# A minibinder against a Geodermatophilus anti-anti-sigma factor

Target, an anti-anti-sigma factor from Geodermatophilus: MTAHPEDVRPLPGSMTVRDEGDGPVLCLRGEVDTEVATRFKQRQGRTPLLVDAIDAAGVSFLSSTALSILARCVEAAFAVGRRPVLRASSPIVERMLQLSGLQDDFDRPPGTSGRSEPPN

Starting binder, 65 residues: QSPEMYIAVKKYKKGGKITYKFLFIRKIGDKVTVSYSDLETDKDTEEEYPESKLPELKEYAKKFQ

Folding the sequences together gives this model.
Amino acid sequence: MTAHPEDVRPLPGSMTVRDEGDGPVLCLRGEVDTEVATRFKQRQGRTPLLVDAIDAAGVSFLSSTALSILARCVEAAFAVGRRPVLRASSPIVERMLQLSGLQDDFDRPPGTSGRSEPPN
Amino acid sequence: QSPEMYIAVKKYKKGGKITYKFLFIRKIGDKVTVSYSDLETDKDTEEEYPESKLPELKEYAKKFQ
Repeated sequence: MTAHPEDVRPLPGSMTVRDEGDGPVLCLRGEVDTEVATRFKQRQGRTPLLVDAIDAAGVSFLSSTALSILARCVEAAFAVGRRPVLRASSPIVERMLQLSGLQDDFDRPPGTSGRSEPPN
Repeated sequence: QSPEMYIAVKKYKKGGKITYKFLFIRKIGDKVTVSYSDLETDKDTEEEYPESKLPELKEYAKKFQ
């Protein structure tokens, strides 16, 4: 495959599930607008969205549709007695989780849930 | 104290399962987008309104909760 000028374009937002060996991970990047989130929903269908982790570090915009999909991750995990792990996040994602009251429905890795007190 | 976003959520049980309803109000420029998601029924709607409708929409959102 040779590089073409039309292949060098701004990356659109994306929403995908990757198998990382330890289980599925929901990955969000860029501008996850209504169109991106809706296309993901259509590909996913009615299957419960049971993921081990969510990686959203590269998210610069999060649509309400995308937020509802994050809530579906909570729904699916809760049905099996678990909470999904928000492995990585971004400022806009954290703000929307805070505004919606969903912050505490996600587990977070040790030492990444905000500030750790340094040894004194 | 006029946030760009306002999100109202109902978290409830139906048939022994936890589910959600969301009402999302987002102001971008002079337009206000209102999104509604009902995870129990898999229903999503989105409508745009002029900025002048924001006070009425906020009152509706208070009743949502």

The site centred on the target helix running through Ser64, Leu67, Ser68, Ala71, Arg72 and Glu75. Beside it lay a largely nonpolar patch formed by Met96, Leu99, Ser100 and Leu102, with Phe61, Lys41 and Asp105 around the margins. The starting binder laid a four-stranded sheet across this surface. Its first two strands supplied most of the hydrophobic packing, and aspartates on the fourth paired with basic target residues.

All structures and binding outcomes described here are predictions drawn from models of the target–binder complex, and none was measured. Each variant was made from the best design up to that point, called the parent, and compared with it.

## 1. K58L

K58L was predicted to be beneficial and was carried forward. Position 58 lay in the binder's helix, where neither lysine nor leucine made a lasting contact with the target, so the contacts did not explain the gain. Leucine favours helices and may have helped this one settle against the binder's own sheet.

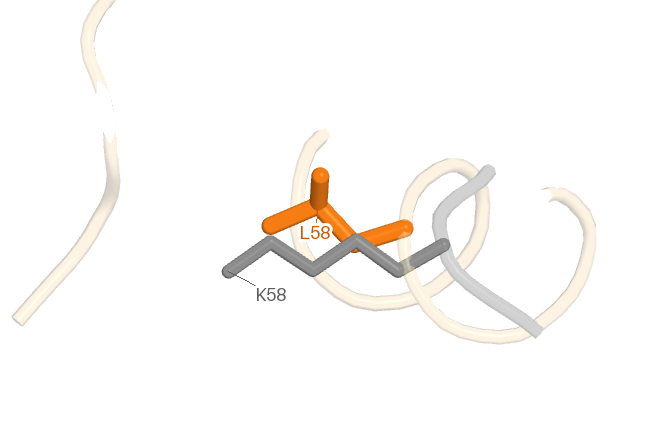
K58L is shown with the old side chain in gray and the new one in orange, with no target residue (blue in the close-ups) near enough to be drawn. In every panel, a dashed line is a polar contact in that particular model; only those that persist from model to model count as bonds in the text.

## 2. I7L

With I7L, predicted affinity was much lower, and the parent was retained. Ile7, on the binder's first strand, had rested against target Met96, Leu99 and Ser100. Leucine kept the last two but exchanged Met96 for Leu67. Binder Met5 gained target Arg95, while binder Phe24 lost Leu67 and binder Ser35 lost its hydrogen bond to Ser64. Since the two isomers are similarly hydrophobic, the likely cause was shape, perhaps together with the strand preference of β-branched isoleucine.

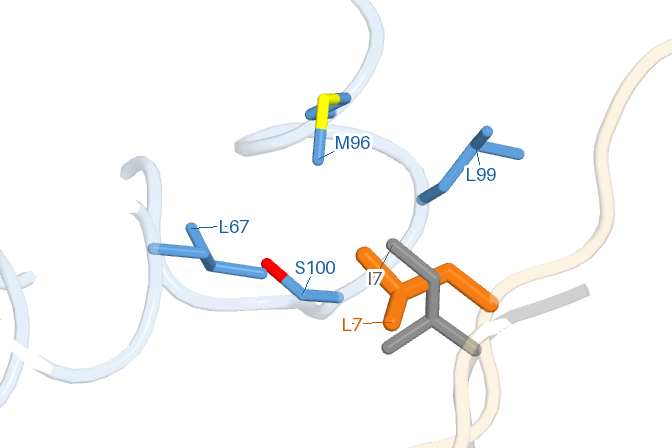
I7L is shown with target Leu67, Met96, Leu99 and Ser100.

## 3. L39I

The modelled interface deteriorated sharply with L39I, which was dropped. From a binder loop, Leu39 had reached Ala71, Arg72 and Glu75 on the target helix, whereas isoleucine only grazed Ala71. Binder Thr19 and Tyr20 also lost their hold on Glu75, and binder Phe22 traded Ala71 for Ser100. Branching nearer the backbone probably left the side chain unable to lie along the helix as leucine had.

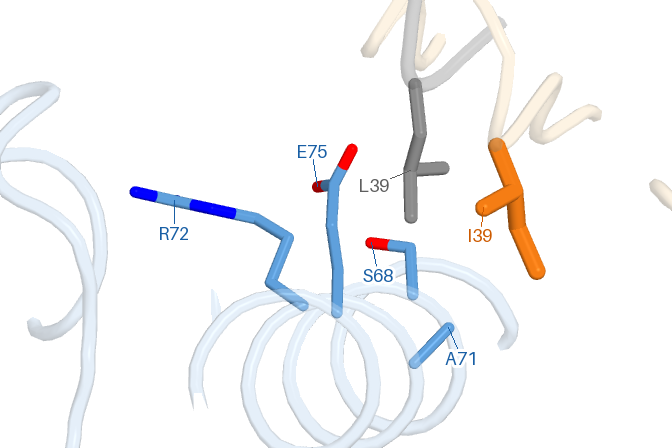
L39I appears beside target Ser68, Ala71, Arg72 and Glu75.

## 4. I18P

The I18P variant was predicted to bind far worse and was set aside. Ile18, on the binder's second strand, had leaned on target Phe78. Proline gave this up for a marginal contact with Glu75. It also lacks an amide hydrogen and restricts the backbone, so distortion of the strand may have mattered more than the lost packing.

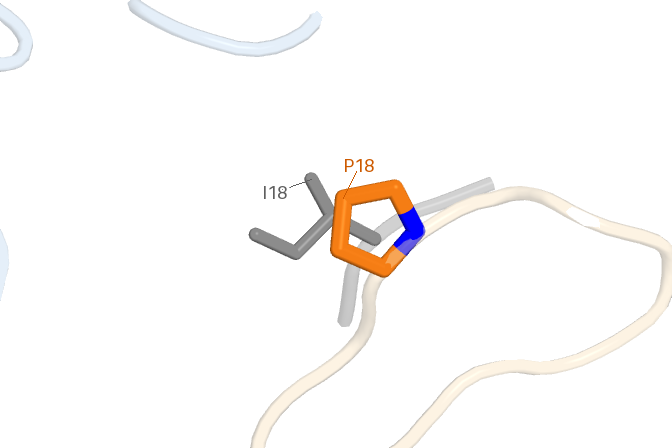
I18P is shown with the old binder overlaid on the new pose and no target residue within drawing distance.

## 5. E46T

E46T was predicted to be neutral, leaving the parent in place. Glu46, on the binder's fourth strand, had only brushed target Thr34 and Ser64, and threonine made no persistent contact. A small polar residue well suited to strands apparently sacrificed little at this edge of the interface.

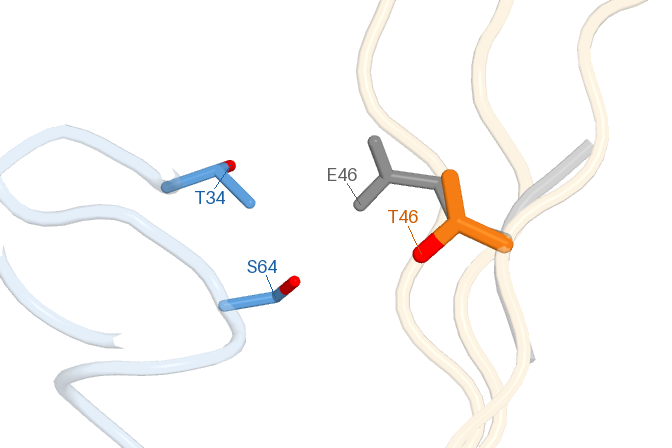
E46T is drawn with target Thr34 and Ser64.

## 6. I18F

Predicted affinity was essentially unchanged by I18F, so binder Ile18 stayed. The new ring merely skimmed target Glu75 and Phe78, where isoleucine had packed against Phe78. That this contact could loosen without a clear cost supported the idea that proline had acted mainly through the backbone.

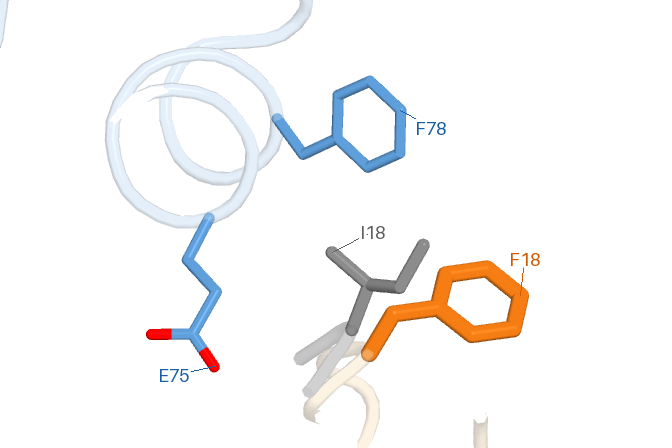
I18F is shown next to target Glu75 and Phe78.

## 7. F22Y

F22Y was predicted to be strongly deleterious and was not kept. Phe22, on the binder's second strand, had sat against target Ala71 and Leu102. Tyrosine retained Ala71 but met Ser100 in place of Leu102, and the salt bridge from binder Lys11 to target Asp105 disappeared. The added hydroxyl needs both room and a hydrogen-bond partner, and it plausibly displaced the ring from a mostly nonpolar seat.

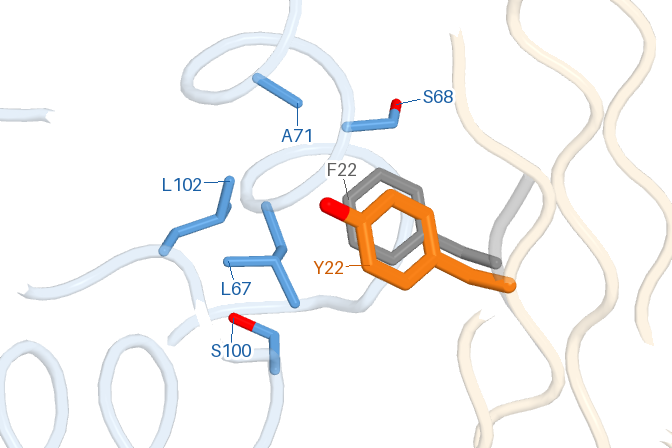
F22Y is shown among target Leu67, Ser68, Ala71, Ser100 and Leu102.

## 8. I7R

I7R lowered predicted affinity greatly, and the parent stood. Binder Ile7 had covered target Met96, Leu99 and Ser100, but the arginine variant could not be placed reliably, so its contacts were unknown. Burying a long, charged side chain in this hydrophobic patch would be expected to be costly.

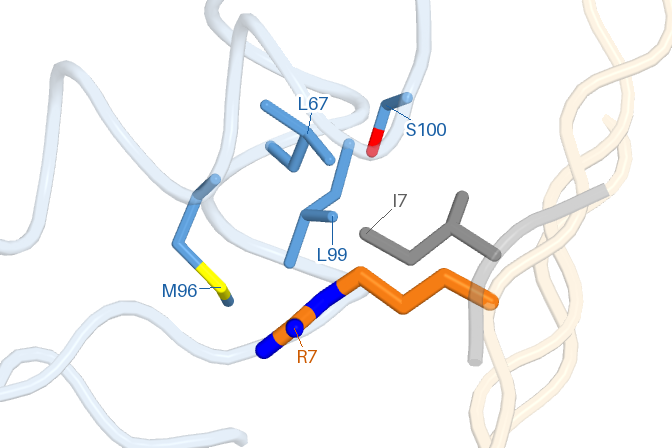
I7R is drawn with target Leu67, Met96, Leu99 and Ser100.

## 9. E46L

With E46L the modelled interface deteriorated markedly, and binder Glu46 was retained. Leucine kept a faint contact with target Thr34 and lost the equally faint one with Ser64, too little to account for the result. Because threonine had been tolerated, loss of charge alone was an unlikely cause. A fully nonpolar side chain may have been ill suited to this polar margin.

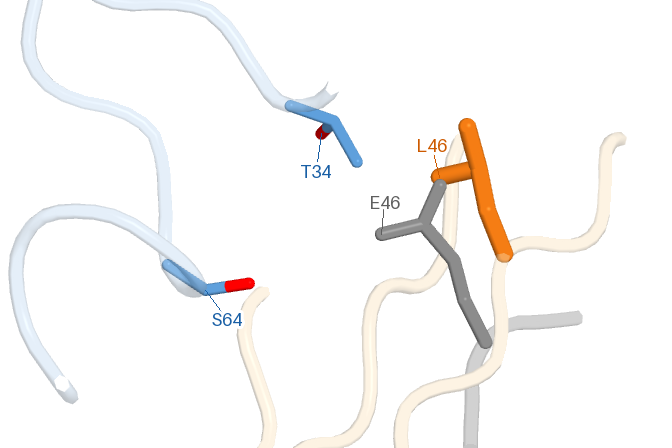
E46L appears with target Thr34 and Ser64.

## 10. L39R

The L39R variant was predicted to bind much worse and was discarded. Compared with binder Leu39, arginine exchanged target Ala71 for Ser68 and formed a salt bridge with Glu75, but it also brought its charge close to Arg72. Three binder hydrogen bonds vanished: Thr19 to target Glu75, Arg26 to the backbone of Leu62, and Ser35 to Ser64. Repulsion and the wider disturbance seem to have outweighed the new ion pair.

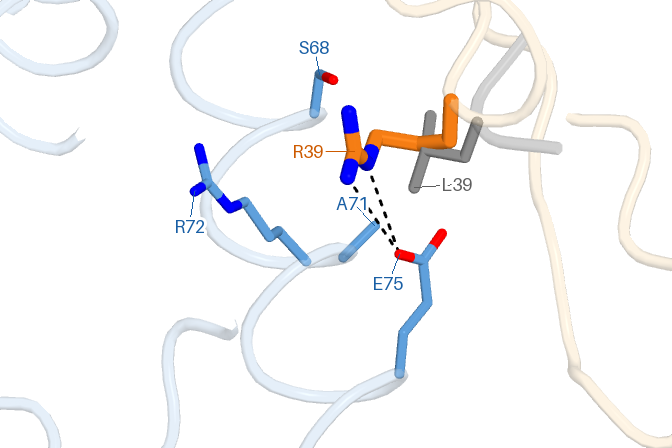
L39R is shown against target Ser68, Ala71, Arg72 and Glu75.

## 11. S35G

The modelled interface improved with S35G, making K58L/S35G the parent. Ser35, on the binder's third strand, had been hydrogen-bonded to target Ser64, which glycine scarcely touched. On the neighbouring strand, however, binder Asp44 gained packing against target Thr65 and a hydrogen bond to Ser68. Removing the side chain may have let the sheet sit closer to the helix, more than repaying the lost bond.

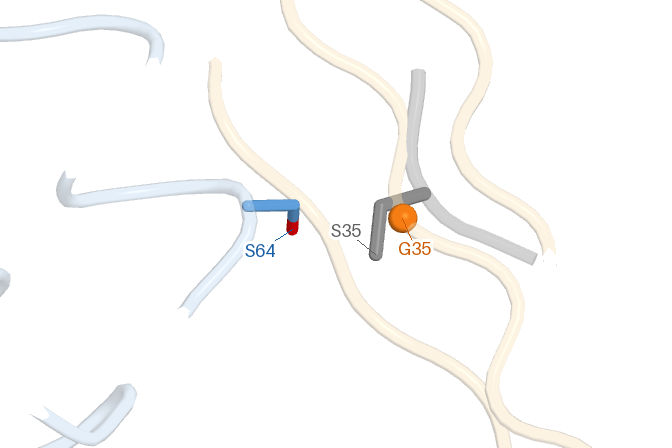
S35G is drawn with target Ser64.

## 12. S37N

S37N made no appreciable difference to predicted affinity and was not adopted. Ser37, also on the binder's third strand, had lightly touched target Ser64 and Ser68. Asparagine packed against both and formed hydrogen bonds to Ser64 and Thr65, while binder Phe22 gained Leu67 and Ser68. Binder Asp44, though, lost its contacts with Thr65 and Ser68. The two polar side chains may have competed for one stretch of helix, so that gains and losses cancelled.

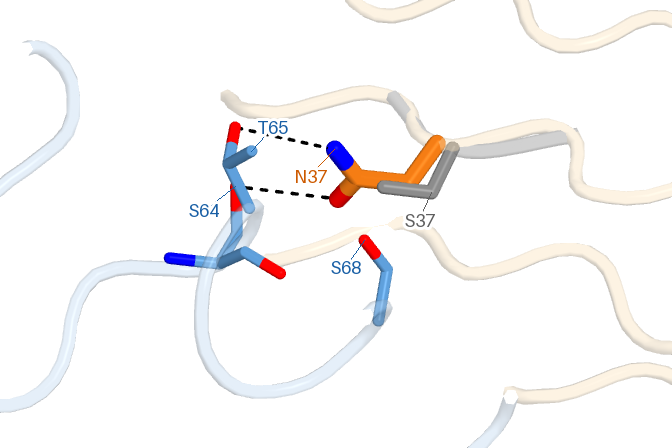
S37N is shown beside target Ser64, Thr65 and Ser68.

## 13. F24L

Predicted affinity was higher with F24L, and K58L/S35G/F24L became the parent. On the binder's second strand, Phe24 had contacted target Ser64, Leu67 and Met96, whereas leucine lay against Phe61, Ser63 and Ser64. Binder Phe22 picked up Leu67 and Ser68, and binder Arg26 gained a salt bridge with Glu31. In exchange, binder Met5 lost target Leu99, and binder Thr19 and Tyr20 lost Glu75. The smaller side chain seemingly let the sheet fit better near the target loop carrying Phe61.

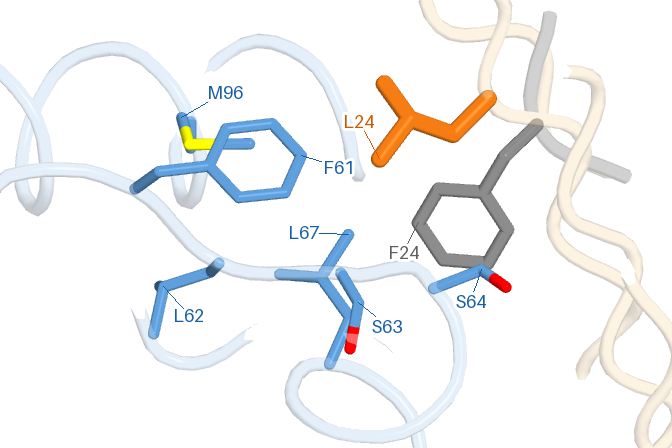
F24L is shown with target Phe61, Leu62, Ser63, Ser64, Leu67 and Met96.

## 14. I7F

The I7F variant was predicted to bind about as well as the parent, which was kept. Phenylalanine preserved the contacts of binder Ile7 with target Met96, Leu99 and Ser100 and added Leu67. Meanwhile binder Phe22 lost Ala71 and Leu102, and binder Tyr20 lost a hydrogen bond to Asp105. The ring probably gained packing at its neighbours' expense. Unlike leucine it retained Met96, which may explain why it was tolerated, although the two were tested in different parents.

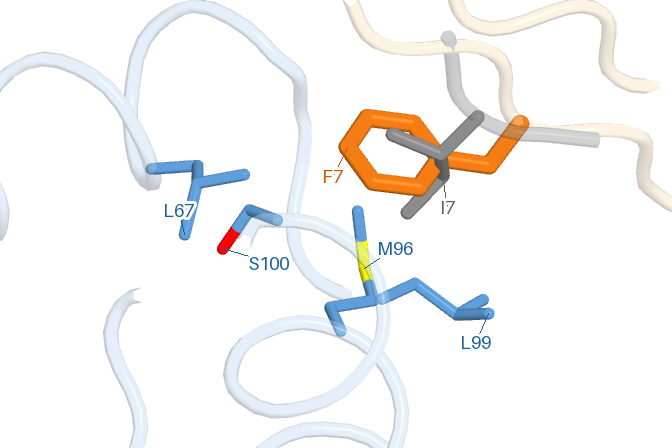
I7F appears among target Leu67, Met96, Leu99 and Ser100.

## 15. K11N

K11N was predicted to be deleterious and was left out. Lys11, on the binder's first strand, had made only glancing contact with target Gly101 and Asp105, and asparagine made none that lasted. Binder Lys13 formed a salt bridge with Asp105 and binder Ile18 gained Val74 and Glu75, but binder Gln1 left Leu99. These changes gave no clear explanation, though Lys11 may have offered a useful attraction to Asp105 even without close pairing.

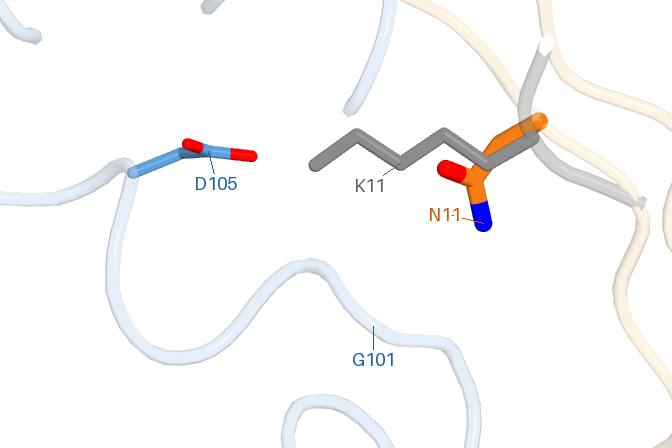
K11N is drawn with target Gly101 and Asp105.

## 16. D44Q

With D44Q, predicted affinity was lower, so the parent remained. Asp44, on the binder's fourth strand, had formed a salt bridge with target Lys41 and rested on Thr65. Glutamine touched both and hydrogen-bonded to Thr65, but its neutral amide could not preserve the ion pair. Charge appeared to be worth more here than the added hydrogen bond.

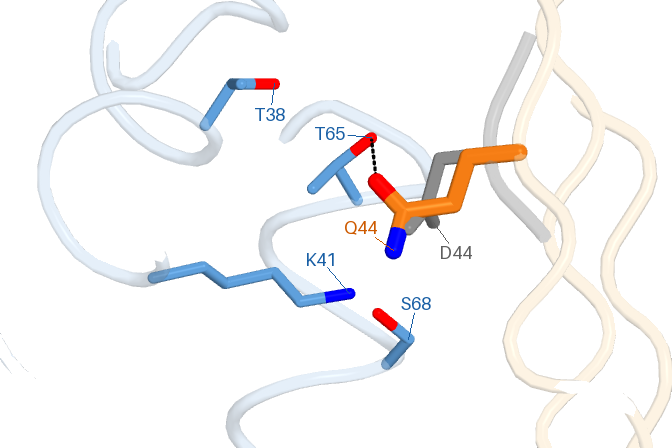
D44Q is shown near target Thr38, Lys41, Thr65 and Ser68.

## 17. F22M

The modelled interface deteriorated with F22M, which was not carried forward. In this parent, binder Phe22 spanned target Leu67, Ser68, Ala71, Ser100 and Leu102, of which methionine kept only the first two. Binder Met5, Ile7 and Thr19 gained contacts, while Gln1, Tyr20 and Leu24 lost some. A flexible, narrow side chain presumably could not bridge the two target helices as the broad ring had.

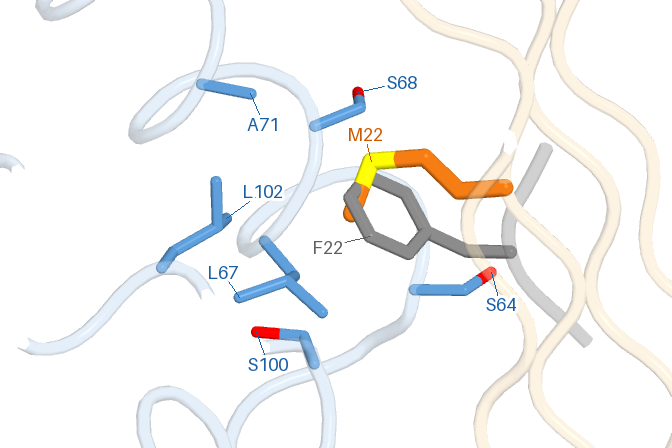
F22M is shown with target Ser64, Leu67, Ser68, Ala71, Ser100 and Leu102.

## 18. R26K

The R26K variant was predicted to bind worse, and arginine was retained. At this position on the binder's second strand, both residues formed a salt bridge with target Glu31 and lay against Phe61. The only contact lost was between binder Gln1 and target Leu99, leaving the result largely unexplained. Arginine's flat guanidinium group may have suited a carboxylate and an adjacent aromatic ring better than lysine's amine did.

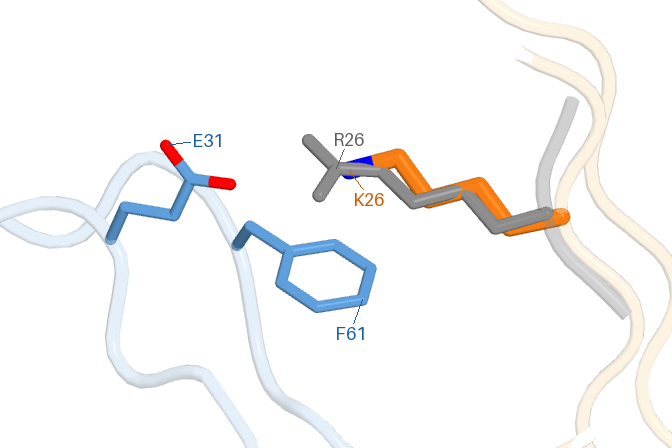
R26K appears beside target Glu31 and Phe61.

## The final design

The best design was K58L/S35G/F24L, with this sequence: QSPEMYIAVKKYKKGGKITYKFLLIRKIGDKVTVGYSDLETDKDTEEEYPESKLPELLEYAKKFQ

It was predicted to bind far better than the starting binder, and its interface was modelled with confidence.

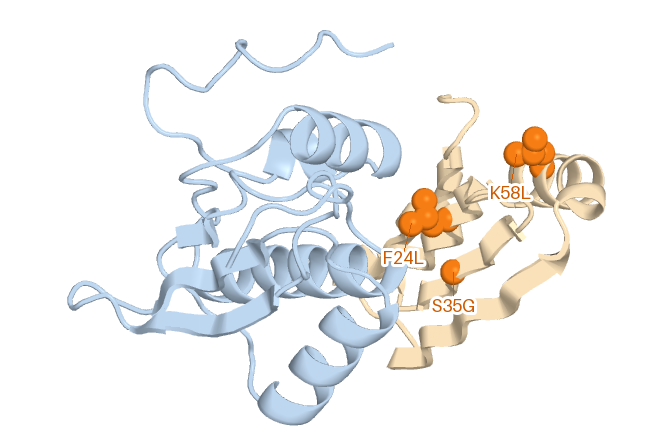
The whole final complex is shown with the target in pale blue, the binder in pale orange and the side chains changed by K58L/S35G/F24L as orange spheres.

## What this target wants from a binder

The predictions favoured a sheet with a closely fitted hydrophobic centre. Binder Phe22 bridged target Leu67, Ala71 and Leu102, flanked by binder Tyr20, and neither tyrosine nor methionine could replace it. Binder position 7 suited a hydrophobic residue that reached target Met96 as well as Leu99 and Ser100, either isoleucine or phenylalanine. Binder Leu39 fitted against target Ala71 and Arg72 far better than isoleucine or arginine. Smaller residues were preferred near target Ser64, with leucine at binder position 24 and glycine at 35, and leucine was favoured at 58, away from the interface.

Around that centre, the models favoured complementary charges: binder Arg26 by target Glu31 and Phe61, binder Asp44 by Lys41, and binder Lys11 near Asp105. Binder Asp42 also paired with target Lys41 and Arg72, but was never varied. There was some latitude at binder positions 18, 37 and 46, which accepted phenylalanine, asparagine and threonine respectively.

The predictions argued against adding charge or a hydroxyl to the hydrophobic centre, placing a positive charge beside target Arg72, putting proline in the second strand, or using leucine at binder position 46. An extra hydrogen bond or salt bridge brought no predicted benefit when it came at the cost of contacts already in place.